# Design review: a helical minibinder against a DUF2255 family protein

The target is a DUF2255 family protein from a Chloroflexota bacterium, and the sequence below may cover only one domain of it.

Target sequence: MKAFPPADLARLRREGEVRIEPAAQDRERPAKPIIWVVTDDSGVFVRSYLGARGKWYQRLRKDPRATLHVGRQRIPVRARAVSGGALNKRVDDAYLHKYGKRSPDSTAAMLKPNVRRTTLRLVPA

The binder is a 64-residue helical minibinder.

Starting design: SMSEGLKTAQDVKDAIVENEFDLEEARKLLDEFEERASPREGQLAVDLYDDLLEEGRIRRPSDQ

In silico complex, binder last:
């Protein structure tokens, strides 16, 4: 399994918002929604704020390839669905740590069961 | 900018439809809205924009 370059990981840890561009969509003006991203020792994780109905999440369920846009930097990734109580608790804590003070209501929403079930691990493509 | 008066994702969709925006105009409005919207409204707006694209309700530059 490829690891993110340390500089990319550090940037993903610092940046509050990134854009996700799933590969399988209209190429003229692809949807690139702003999303949150969290990290811990085991990887890089994202969740769909709209739960399973979020179109970017649905696209990645069908085709896991995407590009993360971090400012002008483009990072090719693949999404993997992950599960497990211990992992989900660590991801919950990562959201609380990164976003909990500035965005308490939105952070709480990211911990709800319907959003928690959408947890994806991002790995380098 | 045009996005300054828009508060919800539905407002963005309505603006695209009512003004008959082309792809470039719709994308610009969406990008501007997302930068200031809450996470919920921003992501809803992107999904409504995708619906409009799938329904053929946004004119593309290649269309004649």
């Amino acid at each position: 399994m490829k690891a993110f370059p340390p500089a990319d990981l550090a940037r993903l840890r610092r940046e509050g918002e990134v854009r996700i561009e799933p590969a399988a969509q209209d190429r003229e003006r692809p949807a690139k929604p702003i999303i949150w991203v969290v990290t811990d020792d085991s990887g890089v994780f994202v969740r769909s704020y709209l739960g399973a109905r979020g179109k970017w999440y649905q696209r990645l369920r069908k085709d896991p390839r995407a590009t993360l846009h971090v400012g002008r930097q483009r990072i090719p990734v693949r999404a993997r669905a992950v599960s497990g109580g211990a992992l989900n608790k660590r991801v919950d804590d990562a959201y609380l740590h990164k976003y909990g003070k500035r965005s308490p209501d939105s952070t709480a929403a990211m911990l709800k069961p319907n959003v928690r079930r959408t947890t994806l691990r991002l790995v380098p493509a | 900018s045009m996005s300054e008066g828009l508060k919800t994702a539905q407002d963005v969709k309505d603006a695209i439809v009512e003004n008959e925006f082309d792809l470039e105009e719709a994308r610009k409005l969406l990008d501007e809205f997302e930068e200031r919207a809450s996470p919920r409204e921003g992501q809803l707006a992107v999904d409504l924009y995708d619906d409009l694209l799938e329904e053929g309700r946004i004119r593309r530059p290649s269309d004649q």

Everything here, poses and outcomes alike, was computed by a structure prediction model; nothing has been tested at the bench.

The starting design was predicted to sit on the target with its second and third helices. The site is rich in positive charge: the target's R19, R27, R29, R53, K55 and R59 all lie in or near it. Between them are nonpolar and aromatic surfaces, chiefly the target's P33, I34, W36, Y49 and L50.

On helix 2, the binder's D31, E34 and E35 formed salt bridges with the target's R19, and E34 also hydrogen-bonded to the backbone of I34. The binder's R27 was a mixed case, hydrogen-bonding to the backbone of the target's P30 while lying near the like-charged R19. On helix 3, the binder's P39 packed against the target's W36 and Y49, L44 against L50, and V46 against P33. Q43 and D47 reached the target's backbone at I34 and K55, while D50, D51 and E54 paired with K55 or R59. In the loop near the binder's C-terminal end, R60 paired with the target's D26 and E28.

Each variant below was built on the best design so far, called the baseline, which changed only when a variant was predicted to beat it.

## 1. P39→N

The likely effect of P39→N was much weaker predicted binding than the baseline, here the starting design. The baseline stayed as it was. P39, at the beginning of the binder's helix 3, had rested against the target's W36 and Y49. With asparagine there, the model no longer settled on a dependable pose, so no replacement contacts can be read. A plausible reason is polarity: asparagine's amide is a poorer partner for two aromatic side chains than proline's nonpolar ring.

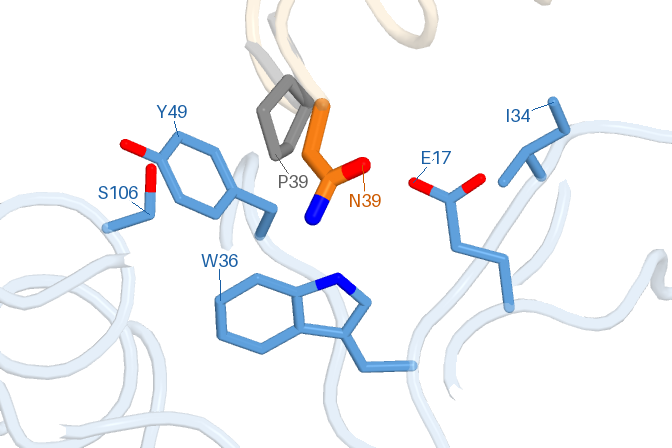
P39→N laid onto the starting design's pose, with the old side chain in gray, the new one in orange and the target's E17, I34, W36, Y49 and S106 in blue. The close-ups each come from a single predicted structure, whose polar contacts are dashed; only those that persist from model to model count as bonds in the text.

## 2. D47→A

The D47→A variant showed far poorer predicted binding, and the starting design remained the baseline. D47 lies midway along the binder's helix 3. Its side chain had hydrogen-bonded to the backbone of the target's K55 and packed against that residue. After the substitution, the predicted interface was no longer reliable. Alanine has no polar group in its side chain, so the hydrogen bond could not be made, and that loss probably contributed to the drop.

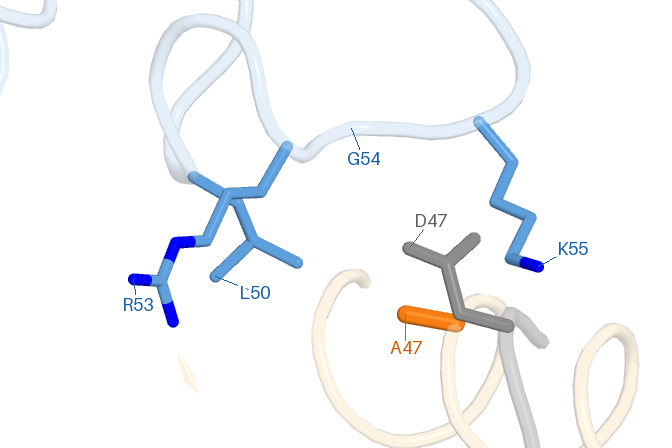
D47→A beside the target's L50, R53, G54 and K55.

## 3. P39→V

Adding P39→V to the binder was predicted to make binding tighter, a plain improvement over the starting design. The variant became the new baseline. Valine took over proline's place against the target's W36 and Y49, with the same two packing partners as before. Because the contacts were unchanged, they don't explain the gain. They do show that a branched nonpolar side chain could fill this spot, which agrees with the poor prediction for polar asparagine.

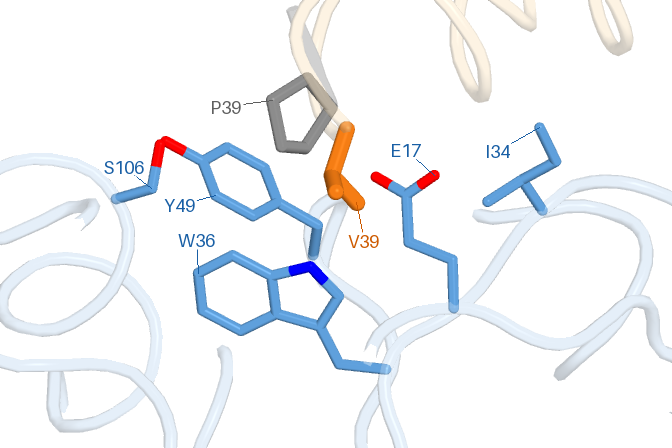
P39→V beside the target's E17, I34, W36, Y49 and S106.

## 4. R27→H

Following R27→H, this binder was predicted to bind the target about as strongly as before, so the baseline, now carrying V39, was kept. The binder's R27 sits on helix 2, and in the baseline its clearest feature was an unfavorable one: closeness to the target's like-charged R19. Histidine instead packed against the target's R29. Histidine usually carries less positive charge than arginine, so some repulsion may have been relieved, but any such benefit was too small to show in the overall prediction.

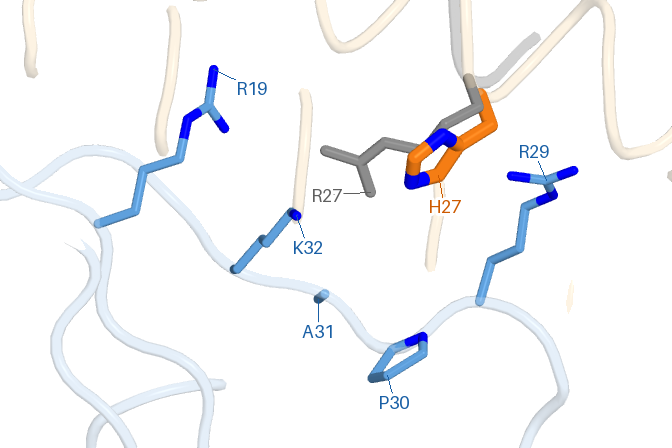
R27→H beside the target's R19, R29, P30, A31 and K32.

## 5. R40→W

Per the model, binding after R40→W moved downward relative to the baseline, by a plain margin, and the substitution was not kept. R40 is near the start of the binder's helix 3, where it had packed against the target's Y49. Tryptophan held that contact and added one with the target's L50. At the same time, the binder's neighboring L44 lost its own packing on L50. The bulky new ring may have crowded L44 out, leaving a swap of contacts where a gain might have been expected.

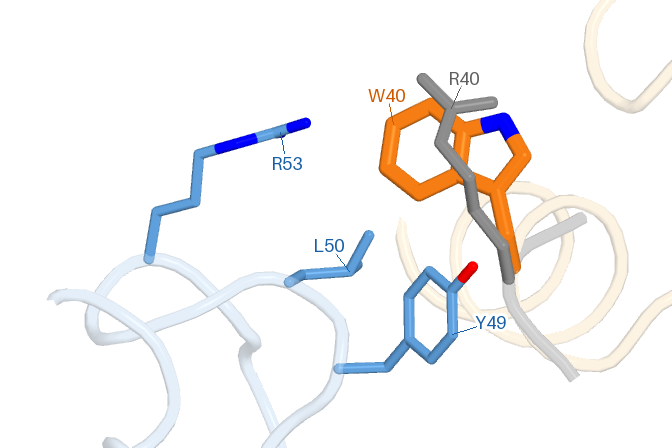
R40→W beside the target's Y49, L50 and R53.

## 6. R40→L

The likely effect of R40→L was much weaker predicted binding, and the baseline kept its arginine. That arginine's packing against the target's Y49 was the contact at stake. With leucine, the model gave no trustworthy placement of the binder, so it is unknown whether the new side chain would touch Y49 at all. Leucine is nonpolar and smaller than tryptophan, yet it fared worse, so neither size nor greasiness alone accounts for the results at this position. The contacts leave the reason open.

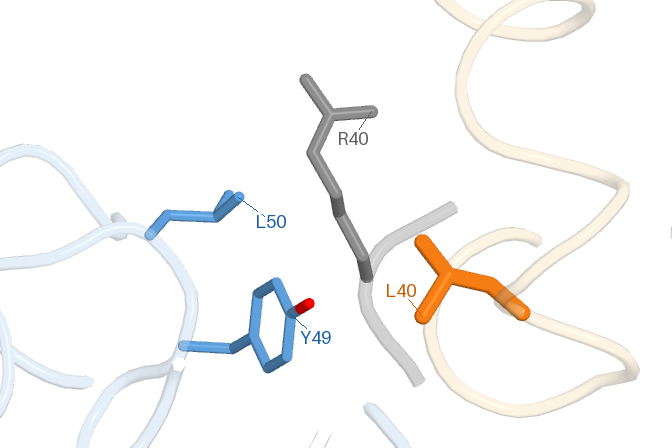
R40→L laid onto the baseline pose, beside the target's Y49 and L50.

## 7. D50→P

The D50→P variant showed far poorer predicted binding and was set aside. D50, in the binder's helix 3, had formed a salt bridge with the target's R59 and packed against K55. Proline left the model without a dependable interface. Its side chain has no charge to offer R59, and proline is also well known for disrupting the middle of a helix. Either effect could be behind the result, and this one substitution can't separate them.

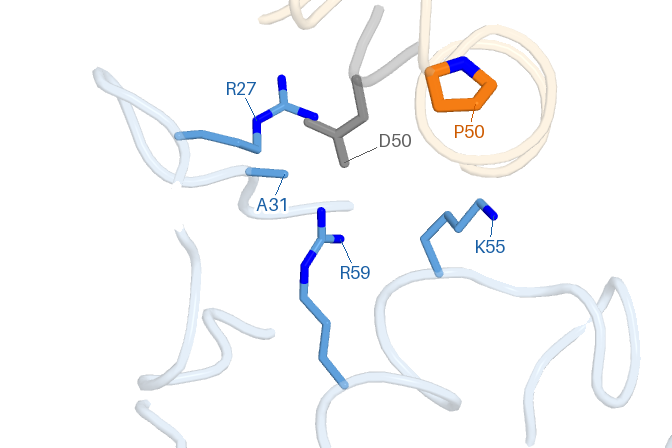
D50→P beside the target's R27, A31, K55 and R59.

## 8. D47→E

Adding D47→E to the binder was predicted to make binding much weaker, so D47 stayed in the baseline. The exchange was conservative on paper: both side chains are acidic, and glutamate is longer by one carbon. Even so, the aspartate's hydrogen bond to the backbone of the target's K55, and its packing there, gave way to a pose the model could not place with confidence. Since the charge was preserved, the extra length is the likeliest cause, which would mean that this spot has little room to spare.

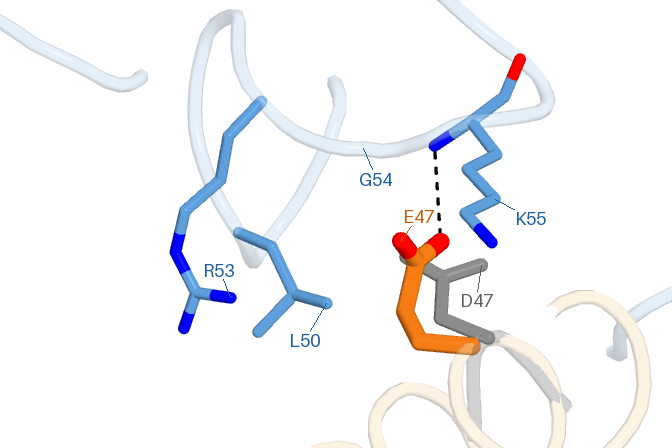
D47→E beside the target's L50, R53, G54 and K55.

## 9. Q43→G

Following Q43→G, this binder was predicted to bind the target far more weakly, and the baseline was unchanged. Q43 was among the busiest residues on the binder's helix 3. Its side chain hydrogen-bonded to the backbone of the target's I34 and to W56, and it packed against L50. Glycine has no side chain with which to do any of this, and the predicted pose lost its reliability. The simplest reading is that the missing contacts mattered.

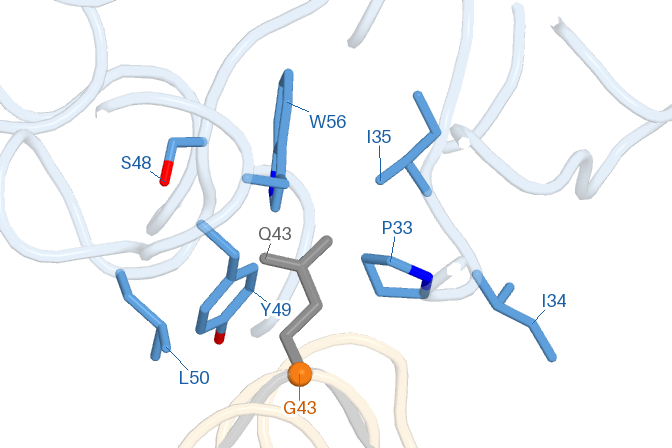
Q43→G laid onto the baseline pose, beside the target's P33, I34, I35, S48, Y49, L50 and W56.

## 10. D50→N

Per the model, binding after D50→N moved neither up nor down to any clear degree, and the baseline kept its aspartate. Asparagine gave up the salt bridge with the target's R59 but gained a hydrogen bond to the backbone of A31, packed against P30 and still touched K55. Elsewhere, the binder's R27 and Y49 picked up contacts with the target's A31, while L23 lost its packing on E28 and E35 its salt bridge with R19. Losing a charge and gaining a polar contact may roughly have cancelled out.

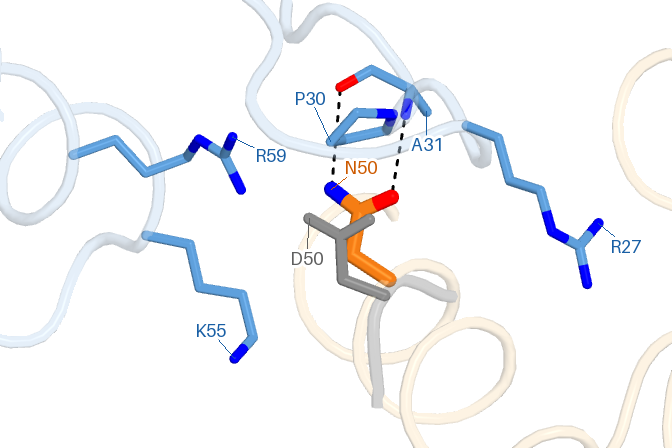
D50→N beside the target's R27, P30, A31, K55 and R59.

## 11. Y49→R

The likely effect of Y49→R was much weaker predicted binding, and the baseline stayed in place. The binder's Y49, on helix 3, had made only a marginal contact with the target's R29, so little was there to lose. Arginine nevertheless left the model with no dependable pose. The probable problem is charge: the substitution put a positive side chain next to a part of the target that already holds R27 and R29.

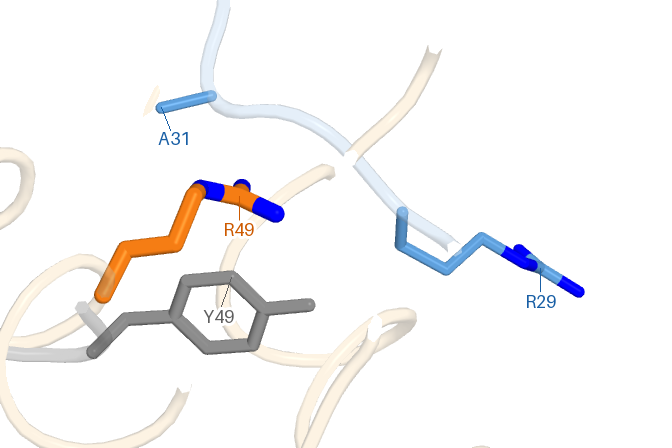
Y49→R laid onto the baseline pose, beside the target's R29 and A31.

## 12. Q43→L

The Q43→L variant showed far poorer predicted binding, and Q43 was retained. Leucine is close to glutamine in size and could in principle have packed against the target's L50. It can't form side-chain hydrogen bonds, though, and glutamine had been making them to the backbone of the target's I34 and to W56. No reliable interface was predicted. This points to polarity, and not just bulk, as part of what the position needs.

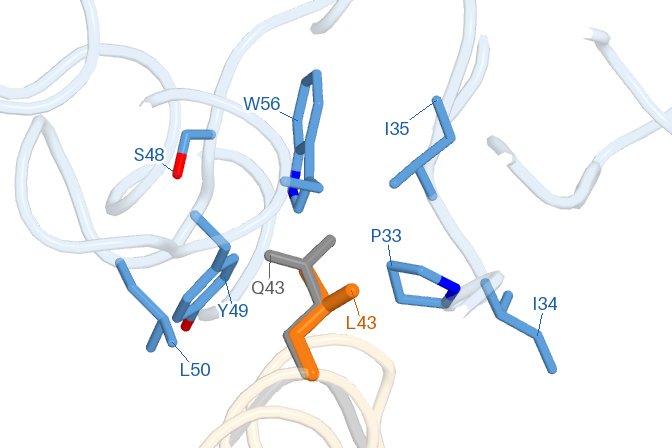
Q43→L laid onto the baseline pose, beside the target's P33, I34, I35, S48, Y49, L50 and W56.

## 13. R40→G

Adding R40→G to the binder was predicted to make binding much tighter, and this variant became the new baseline, carrying V39 and G40. Glycine made only slight contact with the target's Y49 and L50, less than arginine had made. The gains appeared nearby: the binder's V39 now also packed against the target's I35, and D47 against L50. Removing the side chain may have let its neighbors settle closer, a reading consistent with the poor predictions for both tryptophan and leucine here.

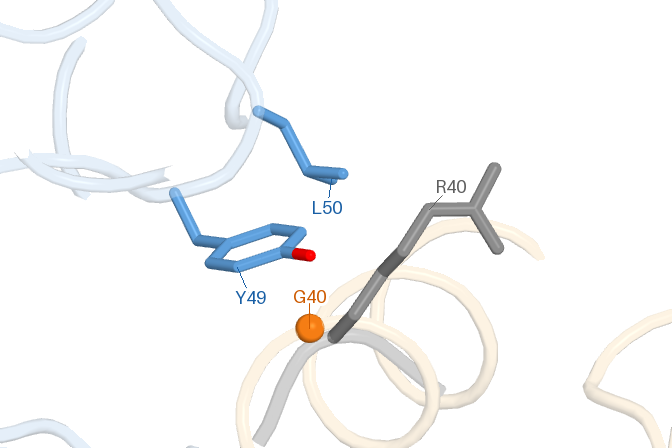
R40→G beside the target's Y49 and L50.

## 14. V46→F

Following V46→F, this binder was predicted to bind the target more weakly, by a plain margin, so the baseline held. V46 is on the binder's helix 3, where it had packed against the target's A31 and P33. Phenylalanine kept both partners and added K32, so the contact list grew while the prediction worsened. The larger ring may simply have been too big to fit comfortably, though the contacts don't show this directly.

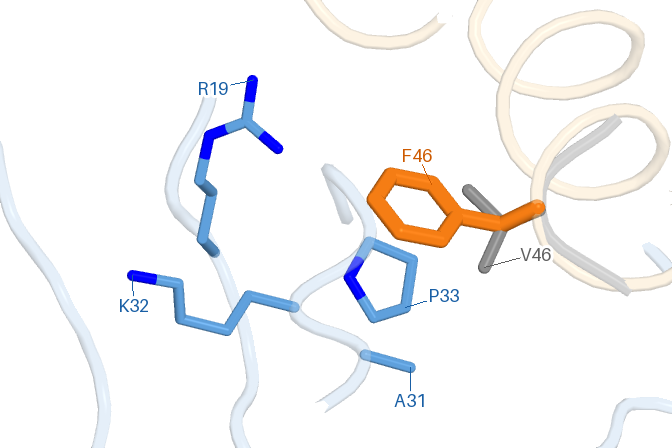
V46→F beside the target's R19, A31, K32 and P33.

## 15. D47→Y

Per the model, binding after D47→Y moved sharply downward relative to the baseline, which kept D47. Tyrosine still packed against the target's L50 and K55, but the hydrogen bond to the backbone of K55 was gone. Two neighbors suffered as well: the binder's V39 lost its packing on the target's I35, and Q43 its hydrogen bond to the backbone of Y49. A side chain this large probably disturbed the surrounding fit, so that packing alone could not make up for the aspartate.

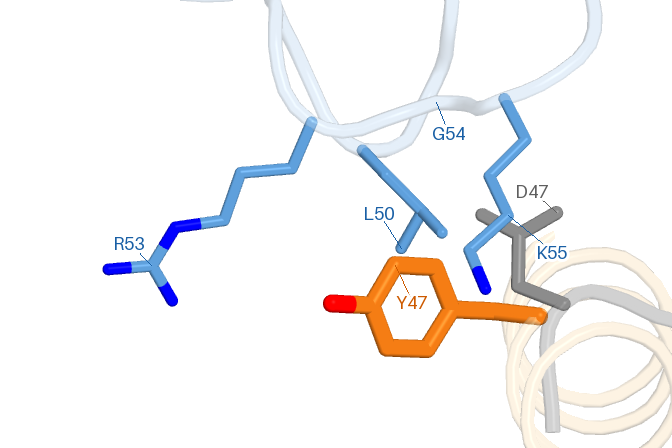
D47→Y beside the target's L50, R53, G54 and K55.

## 16. L44→F

The likely effect of L44→F was weaker predicted binding, a plain loss, and the substitution was not carried forward. The binder's L44 had packed against the target's L50, and phenylalanine did the same. What changed was next door, where the binder's D47 no longer packed against L50. The wider aromatic ring may have taken up space that D47 had been using.

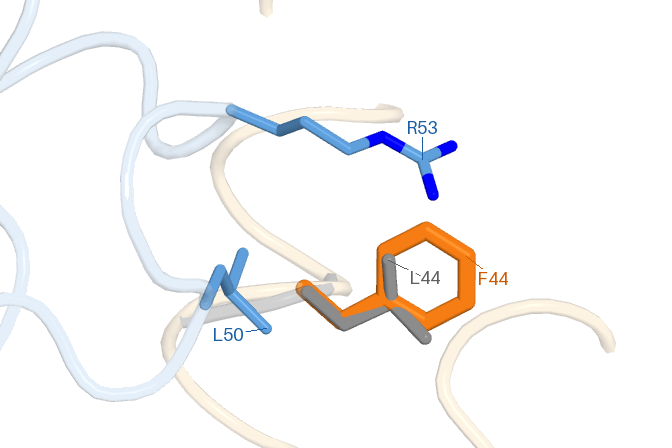
L44→F beside the target's L50 and R53.

## 17. Y49→F

The Y49→F variant showed better predicted binding, a plain improvement, and became the new baseline with V39, G40 and F49. The contacts don't account for it. The tyrosine had packed against the target's A31, whereas phenylalanine held no steady contact with the target, and the binder's D47 lost its packing on L50. The substitution removes only a hydroxyl group, so that group was evidently not needed in the prediction.

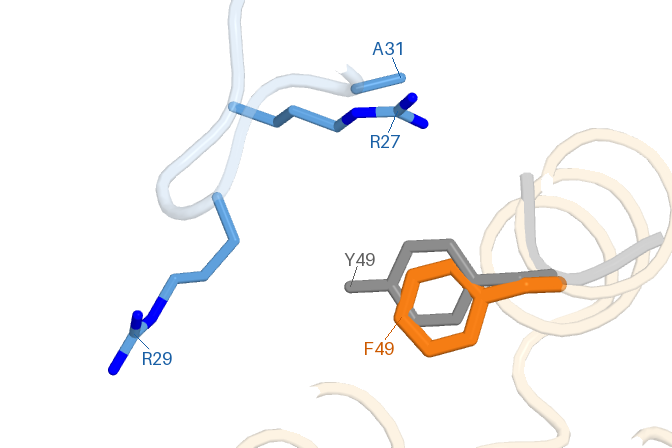
Y49→F beside the target's R27, R29 and A31.

## 18. Q43→H

Adding Q43→H to the binder was predicted to make binding much weaker, and the baseline kept Q43. The glutamine was by now hydrogen-bonded to the backbone of the target's I34 and Y49 and to W56, besides packing on L50. Histidine is polar too, but the model found no dependable pose for it. Its rigid ring probably can't stand in for glutamine's flexible amide across so many partners.

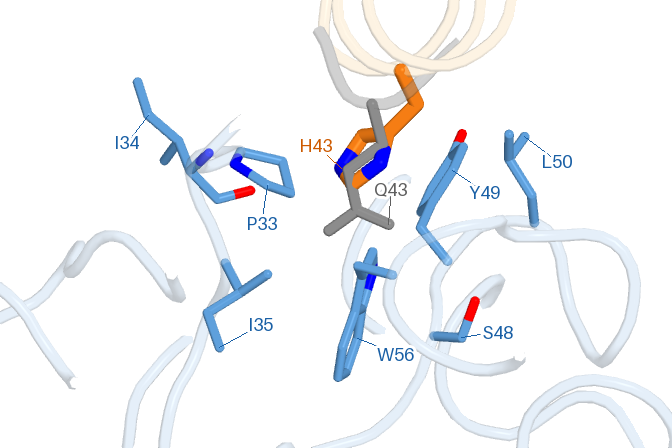
Q43→H laid onto the baseline pose, beside the target's P33, I34, I35, S48, Y49, L50 and W56.

## The final design

The best design overall combined P39→V, R40→G and Y49→F, and was predicted to bind far better than the starting design.

Final design: SMSEGLKTAQDVKDAIVENEFDLEEARKLLDEFEERASVGEGQLAVDLFDDLLEEGRIRRPSDQ

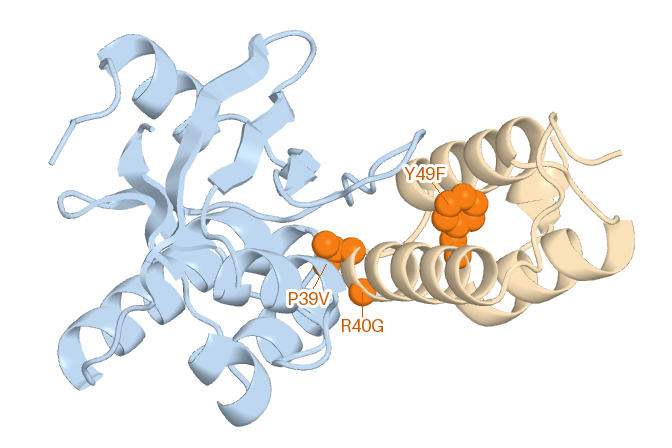
The whole final complex, with the target in pale blue, the binder in pale orange and the side chains that differ from the start as orange spheres.

## What this target wants from a binder

The predictions favor a binder whose third helix carries most of the interface. Position 43 appears to need glutamine: glycine, leucine and histidine all fared far worse, and only glutamine was seen bridging the target's I34 and Y49 backbone, W56 and L50. Position 47 appears to need aspartate, both acidic and short, since alanine, glutamate and tyrosine each brought a large predicted loss.

Position 39 favored a compact nonpolar side chain against the target's W36 and Y49, with valine ahead of proline and asparagine far behind. Position 40 favored glycine, and filling it with tryptophan or leucine is best avoided. At positions 44 and 46, the original leucine and valine outscored phenylalanine, so extra aromatic bulk there is not favored. Position 49 preferred phenylalanine to tyrosine for reasons the contacts don't reveal, and arginine there looks unwise beside the target's own arginines.

Position 50 tolerated asparagine in place of aspartate but not proline. Position 27, on helix 2, seemed indifferent between arginine and histidine. The binder's acidic E34, D51 and E54, which pair with the target's R19 and K55, were never varied; their contacts and charge argue for keeping them, but their importance remains an inference.

The broader lesson is that more contact did not reliably mean a better prediction. Tryptophan at 40 and phenylalanine at 46 both gained partners and lost ground, while glycine at 40 gave up contact of its own and came out far ahead.